# Side-chain replacements in a minibinder against a DUF6883 domain-containing protein

The surface covered by the binder, on a DUF6883 domain-containing protein from Bacillota, consisted mainly of β-strands and their adjoining loops. It was rich in arginine and lysine, with a tyrosine and two isoleucines providing nonpolar patches. The 84-residue minibinder lay across it with its first two helices.

Target sequence: MENYLLNNKHPEGKSKAKFLKDVLGYKSGDGKILHDNLVKAVLNKKPVKVENTSYRIKNTYKIKLVGKNNKEITANVVCIFQKDSGKTKYRIITVYPDKR

Starting binder sequence: SRAILEAMIKILMNIEDPLEGFAMKTGDDELSELSERLDRLIDRIIRAVETGRGSVEELMREAARLLSEIRPTTARVIERLANQ

A model of the two together, with the target as the first chain:
């Protein structure tokens, strides 16, 4: 596993967790506040993409996410919410920096 | 076979939901990566069902390998929390 990680260096040298921590301040254990802030950020927004299959629906949003400790710090992110067939609630699948 | 792939989709989605929730609540990066890998595999299986293309055997082996990584990683995170 570690040899695999060494062989897959990204050109940008960043991971999703590193981006969330270094730019916005969300660390391990901050899952709930991150979730709540993402839900707030997508509230009353239209998704930029909807992928609907007989098994699940994915809604993709491009939104600004606030920093954990400083609401003046924001970053553009892509966030994907998913509703599984037979379930009533959406859940967060992933969040990553929006390419600009 | 299509029936096998459809059953796999349902099983894997039922694993993905609590895995993603647990990864978020604990903030564990390894579980988060595994959850995202599982999400991508489910998409590939859905596409295989919808198109009729792809190797059922290859997708089954990939699912088995991914599950074999998820189980011990989840156990390690639970042990870490138990020691706090």
């Amino acid at each position: 596993m570690e040899n695999y990680l060494l062989n897959n260096k990204h050109p940008e040298g960043k991971s999703k967790a590193k981006f969330l921590k270094d730019v916005l301040g969300y660390k391990s254990g901050d899952g709930k506040i991150l979730h709540d802030n993402l839900v707030k950020a997508v509230l009353n927004k239209k998704p930029v993409k909807v992928e609907n299959t007989s098994y699940r629906i994915k809604n993709t949003y491009k939104i600004k996410l606030v920093g954990k400790n400083n609401k003046e710090i924001t970053a553009n992110v892509v966030c994907i919410f998913q509703k599984d067939s037979g379930k009533t609630k959406y859940r967060i699948i992933t969040v990553y920096p929006d390419k600009r | 076979s299509r029936a096998i792939l459809e059953a796999m989709i349902k099983i894997l989605m039922n694993i993905e939901d609590p895995l993603e929730g647990f990864a978020m609540k604990t903030g564990d990066d390894e579980l988060s990566e595994l959850s995202e890998r599982l999400d991508r595999l489910i998409d590939r299986i859905i596409r295989a069902v919808e198109t009729g293309r792809g190797s059922v055997e290859e997708l089954m082996r990939e699912a088995a390998r991914l599950l074999s990584e998820i189980r011990p990683t989840t156990a390690r995170v639970i042990e870490r929390l138990a020691n706090q």

At one end of the interface, binder residues Ile9, Met13, Ile42 and Ile46 gathered around target Tyr55 and Arg56, while binder Glu20 and Met24 rested against target Ile92. Acidic side chains from both helices paired with target Lys16, Arg56, Lys58, Lys87 and Arg91.

All structures and outcomes described here were predicted by a model, not measured, and real binding may differ. In each round, replacements were made in the best design so far, termed the reference, and the variant was compared with it.

## The Tyr55 patch and the charged surface around it

The first round changed binder Met13 to Tyr, Gly27 to Thr and Ile42 to Trp. Here the replacements greatly lowered predicted binding, and the starting design remained the reference. Met13 had lain against target Tyr55, Arg56 and Asp84, and Ile42 against Arg56, whereas Gly27 sat in a loop with no steady contact. The variant could not be placed reliably on the target. Two aromatic rings may have crowded Arg56, although no single replacement could be blamed.

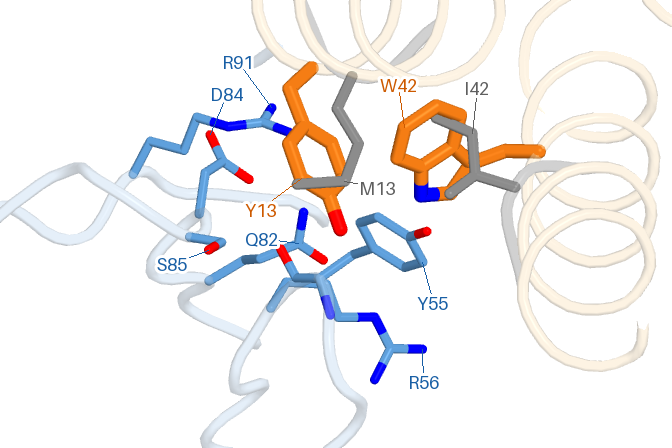
Binder Met13 to Tyr and Ile42 to Trp near target Tyr55, Arg56 and Asp84, with old side chains in gray, new ones in orange and target residues in blue. Only one of the repeated predictions is pictured each time, with dashes for its possible hydrogen bonds; the text goes by what most predictions agree on, which may be fewer bonds.

The second round changed binder Asp17 to Glu, Asp43 to Gln and Val49 to Tyr. For this variant, the interface was predicted to bind about as well as before, and the reference was kept. Glu17 retained the salt bridge to target Lys87 but not that to Arg91. Gln43 exchanged salt bridges with target Arg56 and Lys58 for a hydrogen bond to the former and packing against the latter. Tyr49 settled against target Tyr55, which valine had only grazed, and binder Glu6 and Glu50 gained hydrogen bonds to target Tyr55 and Ser54, respectively. These gains may have offset the lost charge pairs.

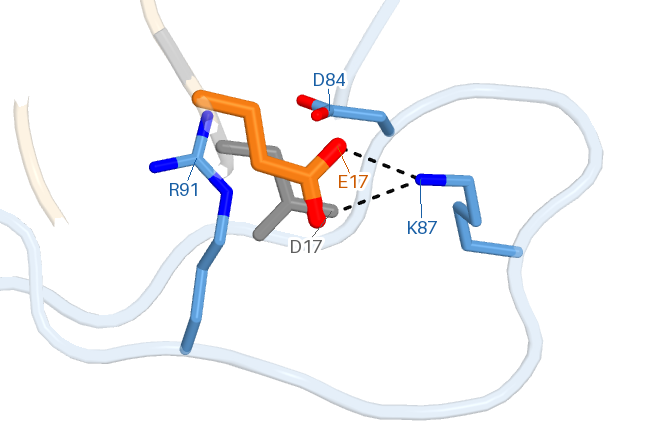
Binder Asp17 to Glu beside target Asp84, Lys87 and Arg91.

The third round changed Asp29 to Thr in the binder's second helix. Predicted binding strength seemed lower than for the reference, and the replacement was dropped. Asp29 had only brushed target Ala17, and the variant's placement was uncertain, so the contacts did not explain the loss.

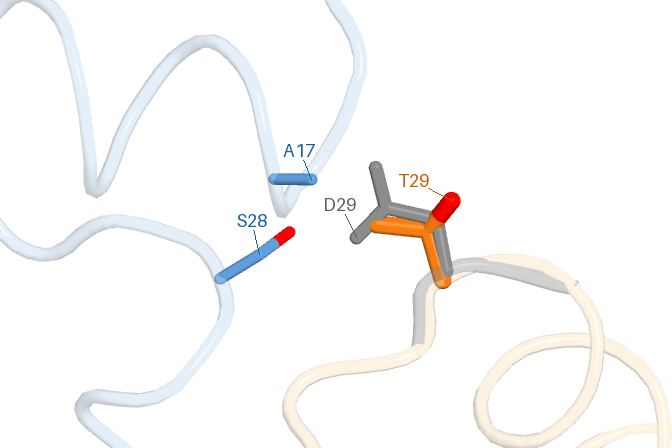
Binder Asp29 to Thr, laid onto the earlier design's pose, near target Ala17 and Ser28.

The fourth round changed Met13 to Arg in the binder's first helix. In the model, this variant looked like a far worse binder than the reference. No dependable arrangement of the complex emerged. Arginine might have paired with target Asp84, but it would also have brought a positive charge next to target Arg56, where methionine had supplied nonpolar packing.

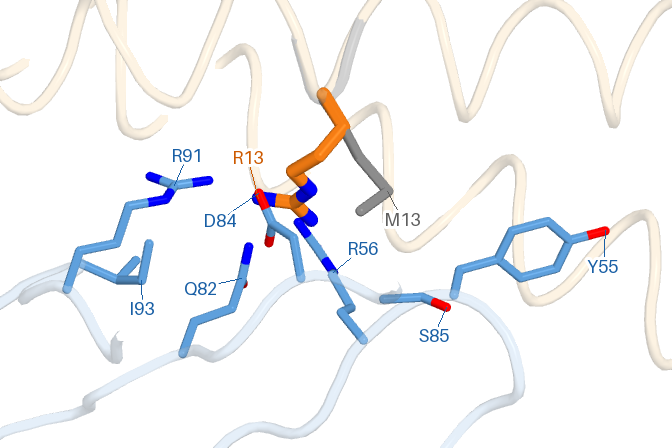
Binder Met13 to Arg, laid onto the earlier design's pose, among target Tyr55, Arg56, Asp84 and Arg91.

The fifth round changed binder Met13 to Trp. Here the replacement sharply lowered expected binding, and the binder again lacked a well-defined position. Tryptophan is largely nonpolar, so hydrophobicity alone appeared insufficient. Its rigid rings probably could not follow the surface of target Tyr55, Arg56 and Asp84 as a flexible methionine had.

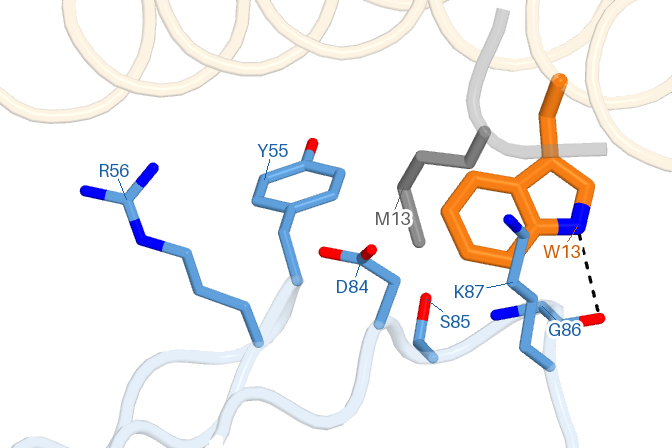
Binder Met13 to Trp near target Tyr55, Arg56, Asp84 and Lys87.

The sixth round changed binder Met13 to Gln. For this variant, the interface was computed to bind far worse, and its geometry was unresolved. Glutamine resembles methionine in length and flexibility but ends in a polar amide, which is costly to remove from water. Together, the replacements at this position suggested a need for a side chain both slender and nonpolar, and Met13 was retained.

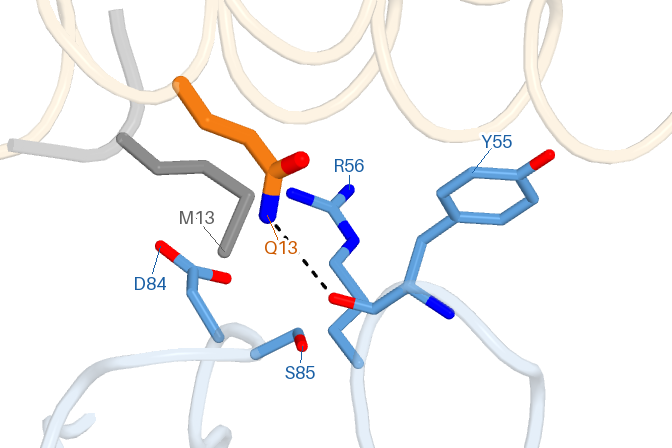
Binder Met13 to Gln beside target Tyr55, Arg56, Asp84 and Ser85.

The seventh round changed binder Gly27 to Ser, Asp43 to Leu and Glu50 to Ala. Modelled binding strength seemed far lower than for the reference, and none of the three was kept. Asp43 had bridged target Arg56 and Lys58, while Glu50 had scarcely reached target Thr53 and Gly27 had no regular partner. Leucine cannot form those salt bridges, and serine may have strained a loop suited to glycine, but without a trustworthy structure for the variant the cause stayed open.

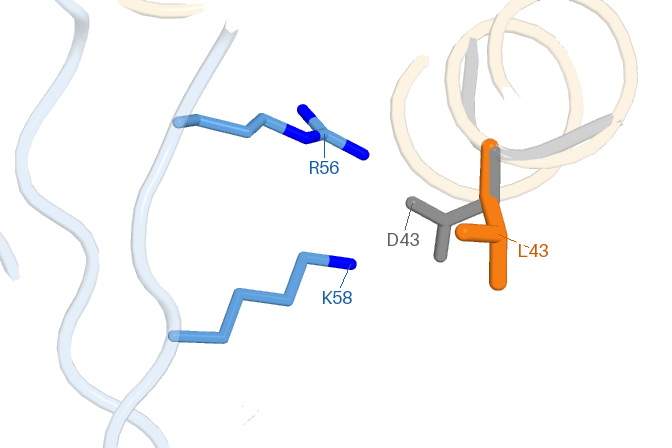
Binder Asp43 to Leu, laid onto the earlier design's pose, facing target Arg56 and Lys58.

## The target's strands

The eighth round changed Glu20 to Asn in the binder's first helix. In the prediction, this variant looked like a better binder than the reference, and it became the new reference. Glu20 had pressed against target Ile92, whereas Asn20, in a shifted pose, made only light contact with target Arg91, Ile92 and Ile93. No strong new contact accounted for the gain. Removing a carboxylate from beside a nonpolar residue may have reduced the cost of shedding water.

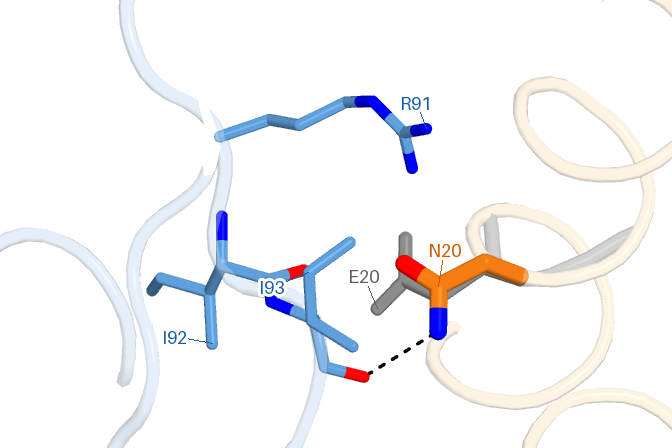
Binder Glu20 to Asn, with the old binder laid onto the new pose, beside target Arg91, Ile92 and Ile93.

The ninth round changed Glu50 to Ala in the binder's second helix. Here the replacement kept predicted binding about steady and was not adopted. In the new reference Glu50 leaned on target Thr53; alanine gave up that contact, and the pose moved. The contact therefore seemed dispensable, which suggested that the other replacements had caused the seventh round's loss, although that round had used a different reference.

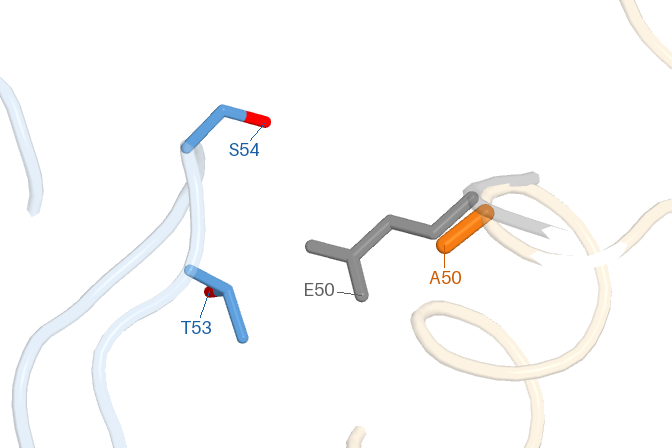
Binder Glu50 to Ala near target Thr53 and Ser54.

The tenth round changed Ile42 to Val in the same helix. For this variant, the interface was expected to bind much as before, so the reference stood. Valine, one carbon smaller, still lay against target Arg56 and apparently supplied enough nonpolar surface. Elsewhere, binder Lys25 and Thr26 gained backbone hydrogen bonds to target Gly29 and Ser28, respectively, while binder Glu16 lost its hydrogen bond to target Gln82.

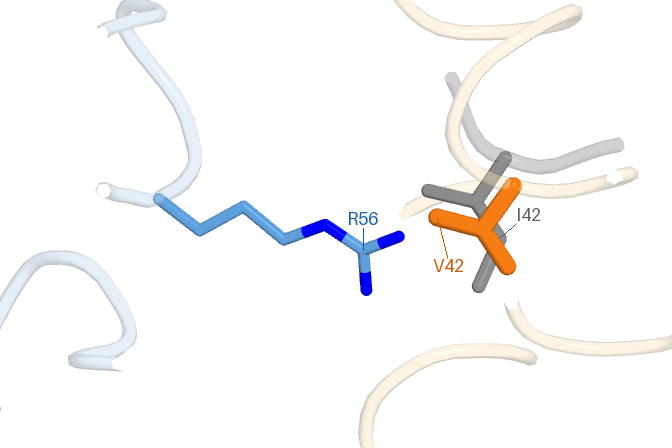
Binder Ile42 to Val beside target Arg56.

The eleventh round changed Asp39 to Asn, also in the binder's second helix. Predicted binding strength seemed far higher than for the reference, and the variant took its place. Asp39 had formed salt bridges with target Arg56 and Lys58. Asn39 hydrogen-bonded to both, kept the backbone hydrogen bond to Arg56 and also reached target Gln82. As the pose shifted, binder Lys25 and Asp29 gained hydrogen bonds to the backbone of target Gly29 and Ala17, respectively, and binder Glu16 released target Arg56 and Gln82.

An amide can both donate and accept hydrogen bonds, whereas a carboxylate only accepts them and is harder to strip of water. This may explain why the neutral residue was favored even between two positive charges.

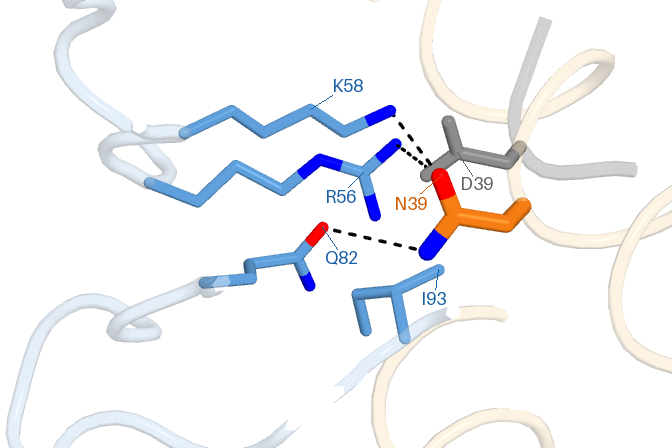
Binder Asp39 to Asn among target Arg56, Lys58, Gln82 and Ile93.

The twelfth round changed Glu16 to Ser in the binder's first helix. As modelled, the variant looked like a much worse binder than the reference and was set aside. Glu16 had formed a salt bridge with target Arg91, despite lying near the like charge of target Asp84, and serine offered Arg91 only a hydrogen bond. The pose shifted, binder Asp17 moved its packing from target Arg91 to Lys87, and binder Asn20 lost a hydrogen bond to the backbone of target Ile93. The long acidic side chain probably helped to hold this helix in position.

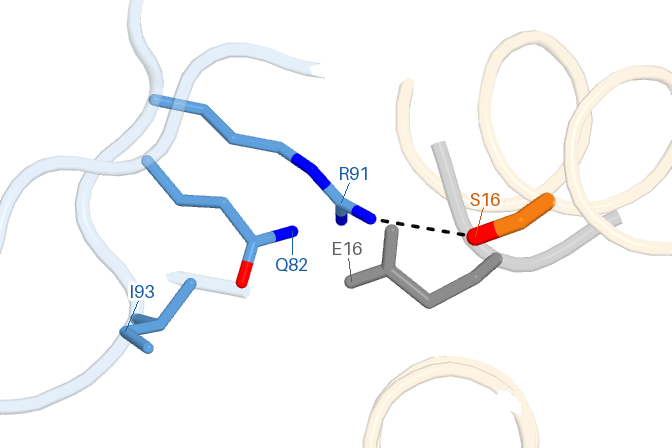
Binder Glu16 to Ser near target Gln82, Arg91 and Ile93.

## The margins of the binder's second helix

The thirteenth round changed binder Glu50 to Thr. Here the replacement left computed binding roughly unchanged and was not carried forward. Like alanine, threonine lost the contact with target Thr53, again suggesting that it contributed little.

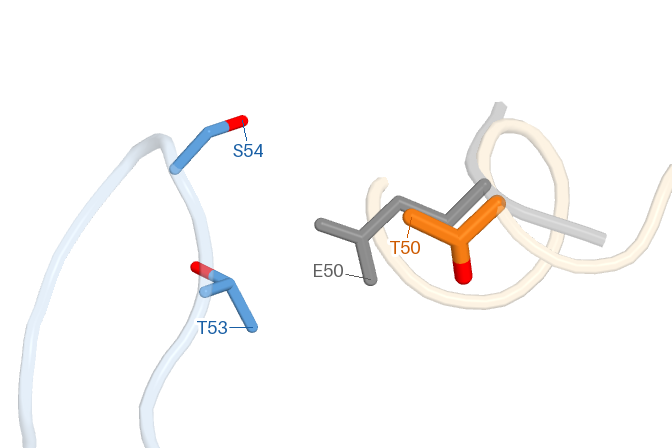
Binder Glu50 to Thr near target Thr53 and Ser54.

The fourteenth round changed binder Arg37 to Gln. For this variant, the interface was predicted to bind about equally well, and the reference was unchanged. Neither side chain engaged the target consistently, which probably explained the tolerance. A hydrogen bond from binder Ser32 to target Lys16 disappeared without evident cost.

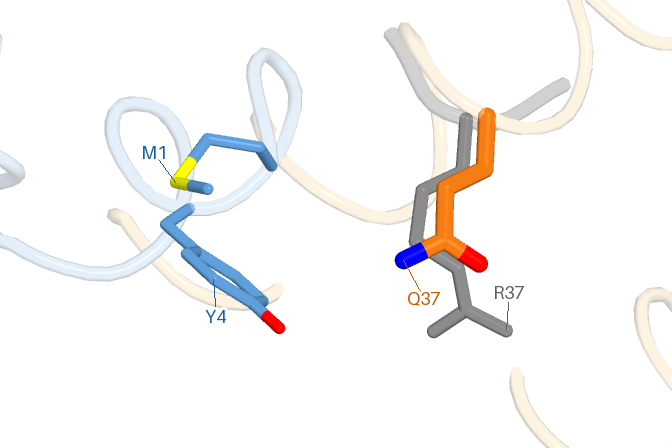
Binder Arg37 to Gln, shown with target Met1 and Tyr4.

## The Arg91 region and neighboring contacts

The fifteenth round changed binder Ile9 to Met, Glu16 to Tyr and Arg37 to Val. Expected binding strength seemed far lower than for the reference, which was retained. Met9 preserved the contact with target Tyr55, and Val37, like arginine, had no steady partner. Tyr16 lay against target Ile93 instead of pairing with Arg91. Binder Glu6 and Val49 gained contacts with target Tyr55, but binder Met13 parted from target Asp84, and binder Asp29 lost its hydrogen bond to target Ala17. Given the serine result, the missing salt bridge was a plausible cause, though this round did not isolate it.

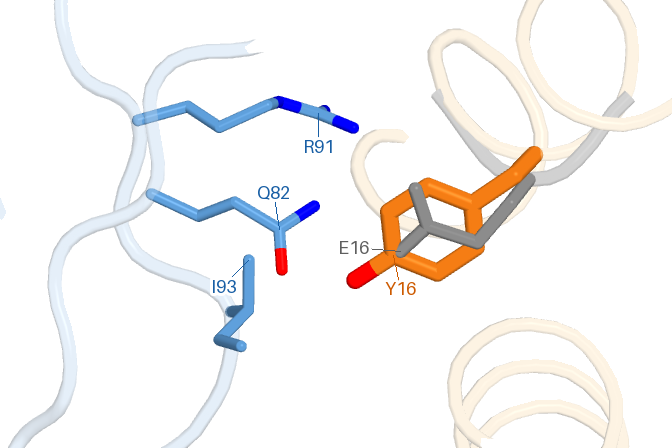
Binder Glu16 to Tyr near target Gln82, Arg91 and Ile93.

The sixteenth round changed binder Asp17 to Glu, Lys25 to Gly and Asp29 to Ala. In the model, the variant looked like a better binder than the reference, and all three replacements were carried forward. Glu17 kept the salt bridge to target Lys87 and still lay against Arg91, though without the charge pair. Gly25 lost the backbone hydrogen bond with target Gly29, and Ala29 lost hydrogen bonds to target Ser15 and Ala17. Meanwhile, binder Asn20 transferred its hydrogen bond from the backbone of target Ile93 to that of Ile92, and binder Glu30 came to rest against target His10. Since the replaced residues mostly lost contacts, the gain may have come from these adjustments, and it could not be assigned to any one replacement.

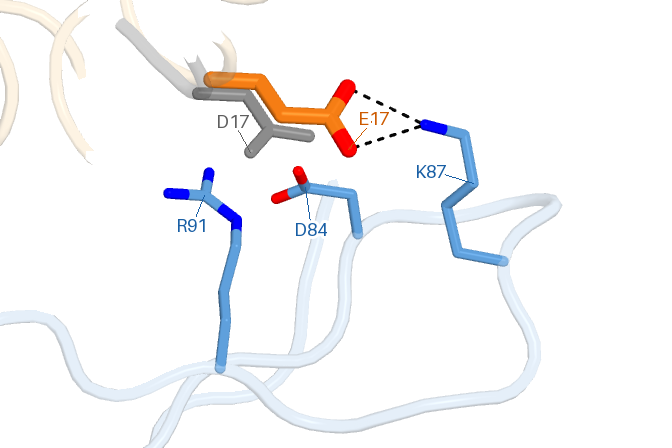
Binder Asp17 to Glu, shown with target Asp84, Lys87 and Arg91.

The seventeenth round changed binder Glu16 to Asp, Asn39 to Glu and Asp43 to Gln. Here the replacements greatly lowered predicted binding, and none was kept. Asp16 still paired with target Arg91. Glu39 formed salt bridges with target Arg56 and Lys58 but lacked asparagine's hydrogen bond to Gln82 and backbone hydrogen bond to Arg56, while Gln43 traded its salt bridges for a hydrogen bond to Arg56. Binder Asn20 returned to the backbone of target Ile93, binder Glu30 left target His10, and binder Glu36 lost its hydrogen bond to target Thr94. A penalty for restoring charge at binder position 39 would agree with the eleventh round, but the other replacements may have contributed.

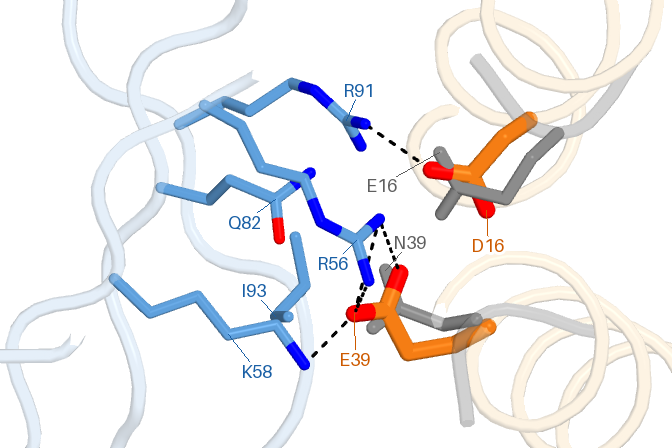
Binder Asn39 to Glu and Glu16 to Asp among target Arg56, Lys58, Gln82, Arg91 and Ile93.

## The interface as a whole

The best design was that of the sixteenth round, which differed from the start by Asp17 to Glu, Glu20 to Asn, Lys25 to Gly, Asp29 to Ala and Asp39 to Asn. It was predicted to bind far better than the starting design, and its interface was modelled with confidence.

Final binder sequence: SRAILEAMIKILMNIEEPLNGFAMGTGDAELSELSERLNRLIDRIIRAVETGRGSVEELMREAARLLSEIRPTTARVIERLANQ

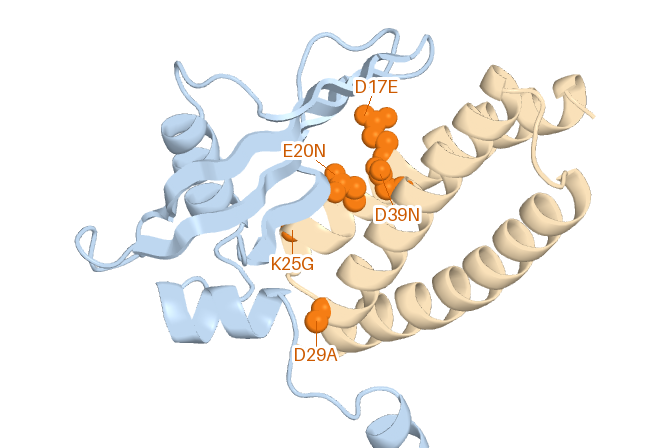
The whole final complex, with the target in pale blue, the binder in pale orange and the side chains that differ from the start as orange spheres.

The predictions favored a binder that met target Tyr55 and Arg56 with nonpolar side chains of moderate size. Methionine at binder position 13 was preferred to every charged, polar or aromatic alternative tried. It was accompanied by Ile9, by Ile46, which was never varied, and by isoleucine or valine at position 42. Against the target's strands, the predictions favored short neutral amides over acids: Asn39 facing target Arg56, Lys58 and Gln82, and Asn20 facing target Arg91 and the Ile92 backbone.

Negative charge was thus favored only at particular sites on this basic surface. The clearest was binder Glu16, paired with target Arg91. Binder Glu17, Glu36 and Asp43 also formed salt bridges, although their separate contributions were not established, and binder positions 37 and 50 tolerated the single replacements tried. The predictions argued against bulk or polarity at binder position 13, against giving up the long acidic side chain at 16, and against placing acids at 20 and 39 simply because positive charges lay nearby.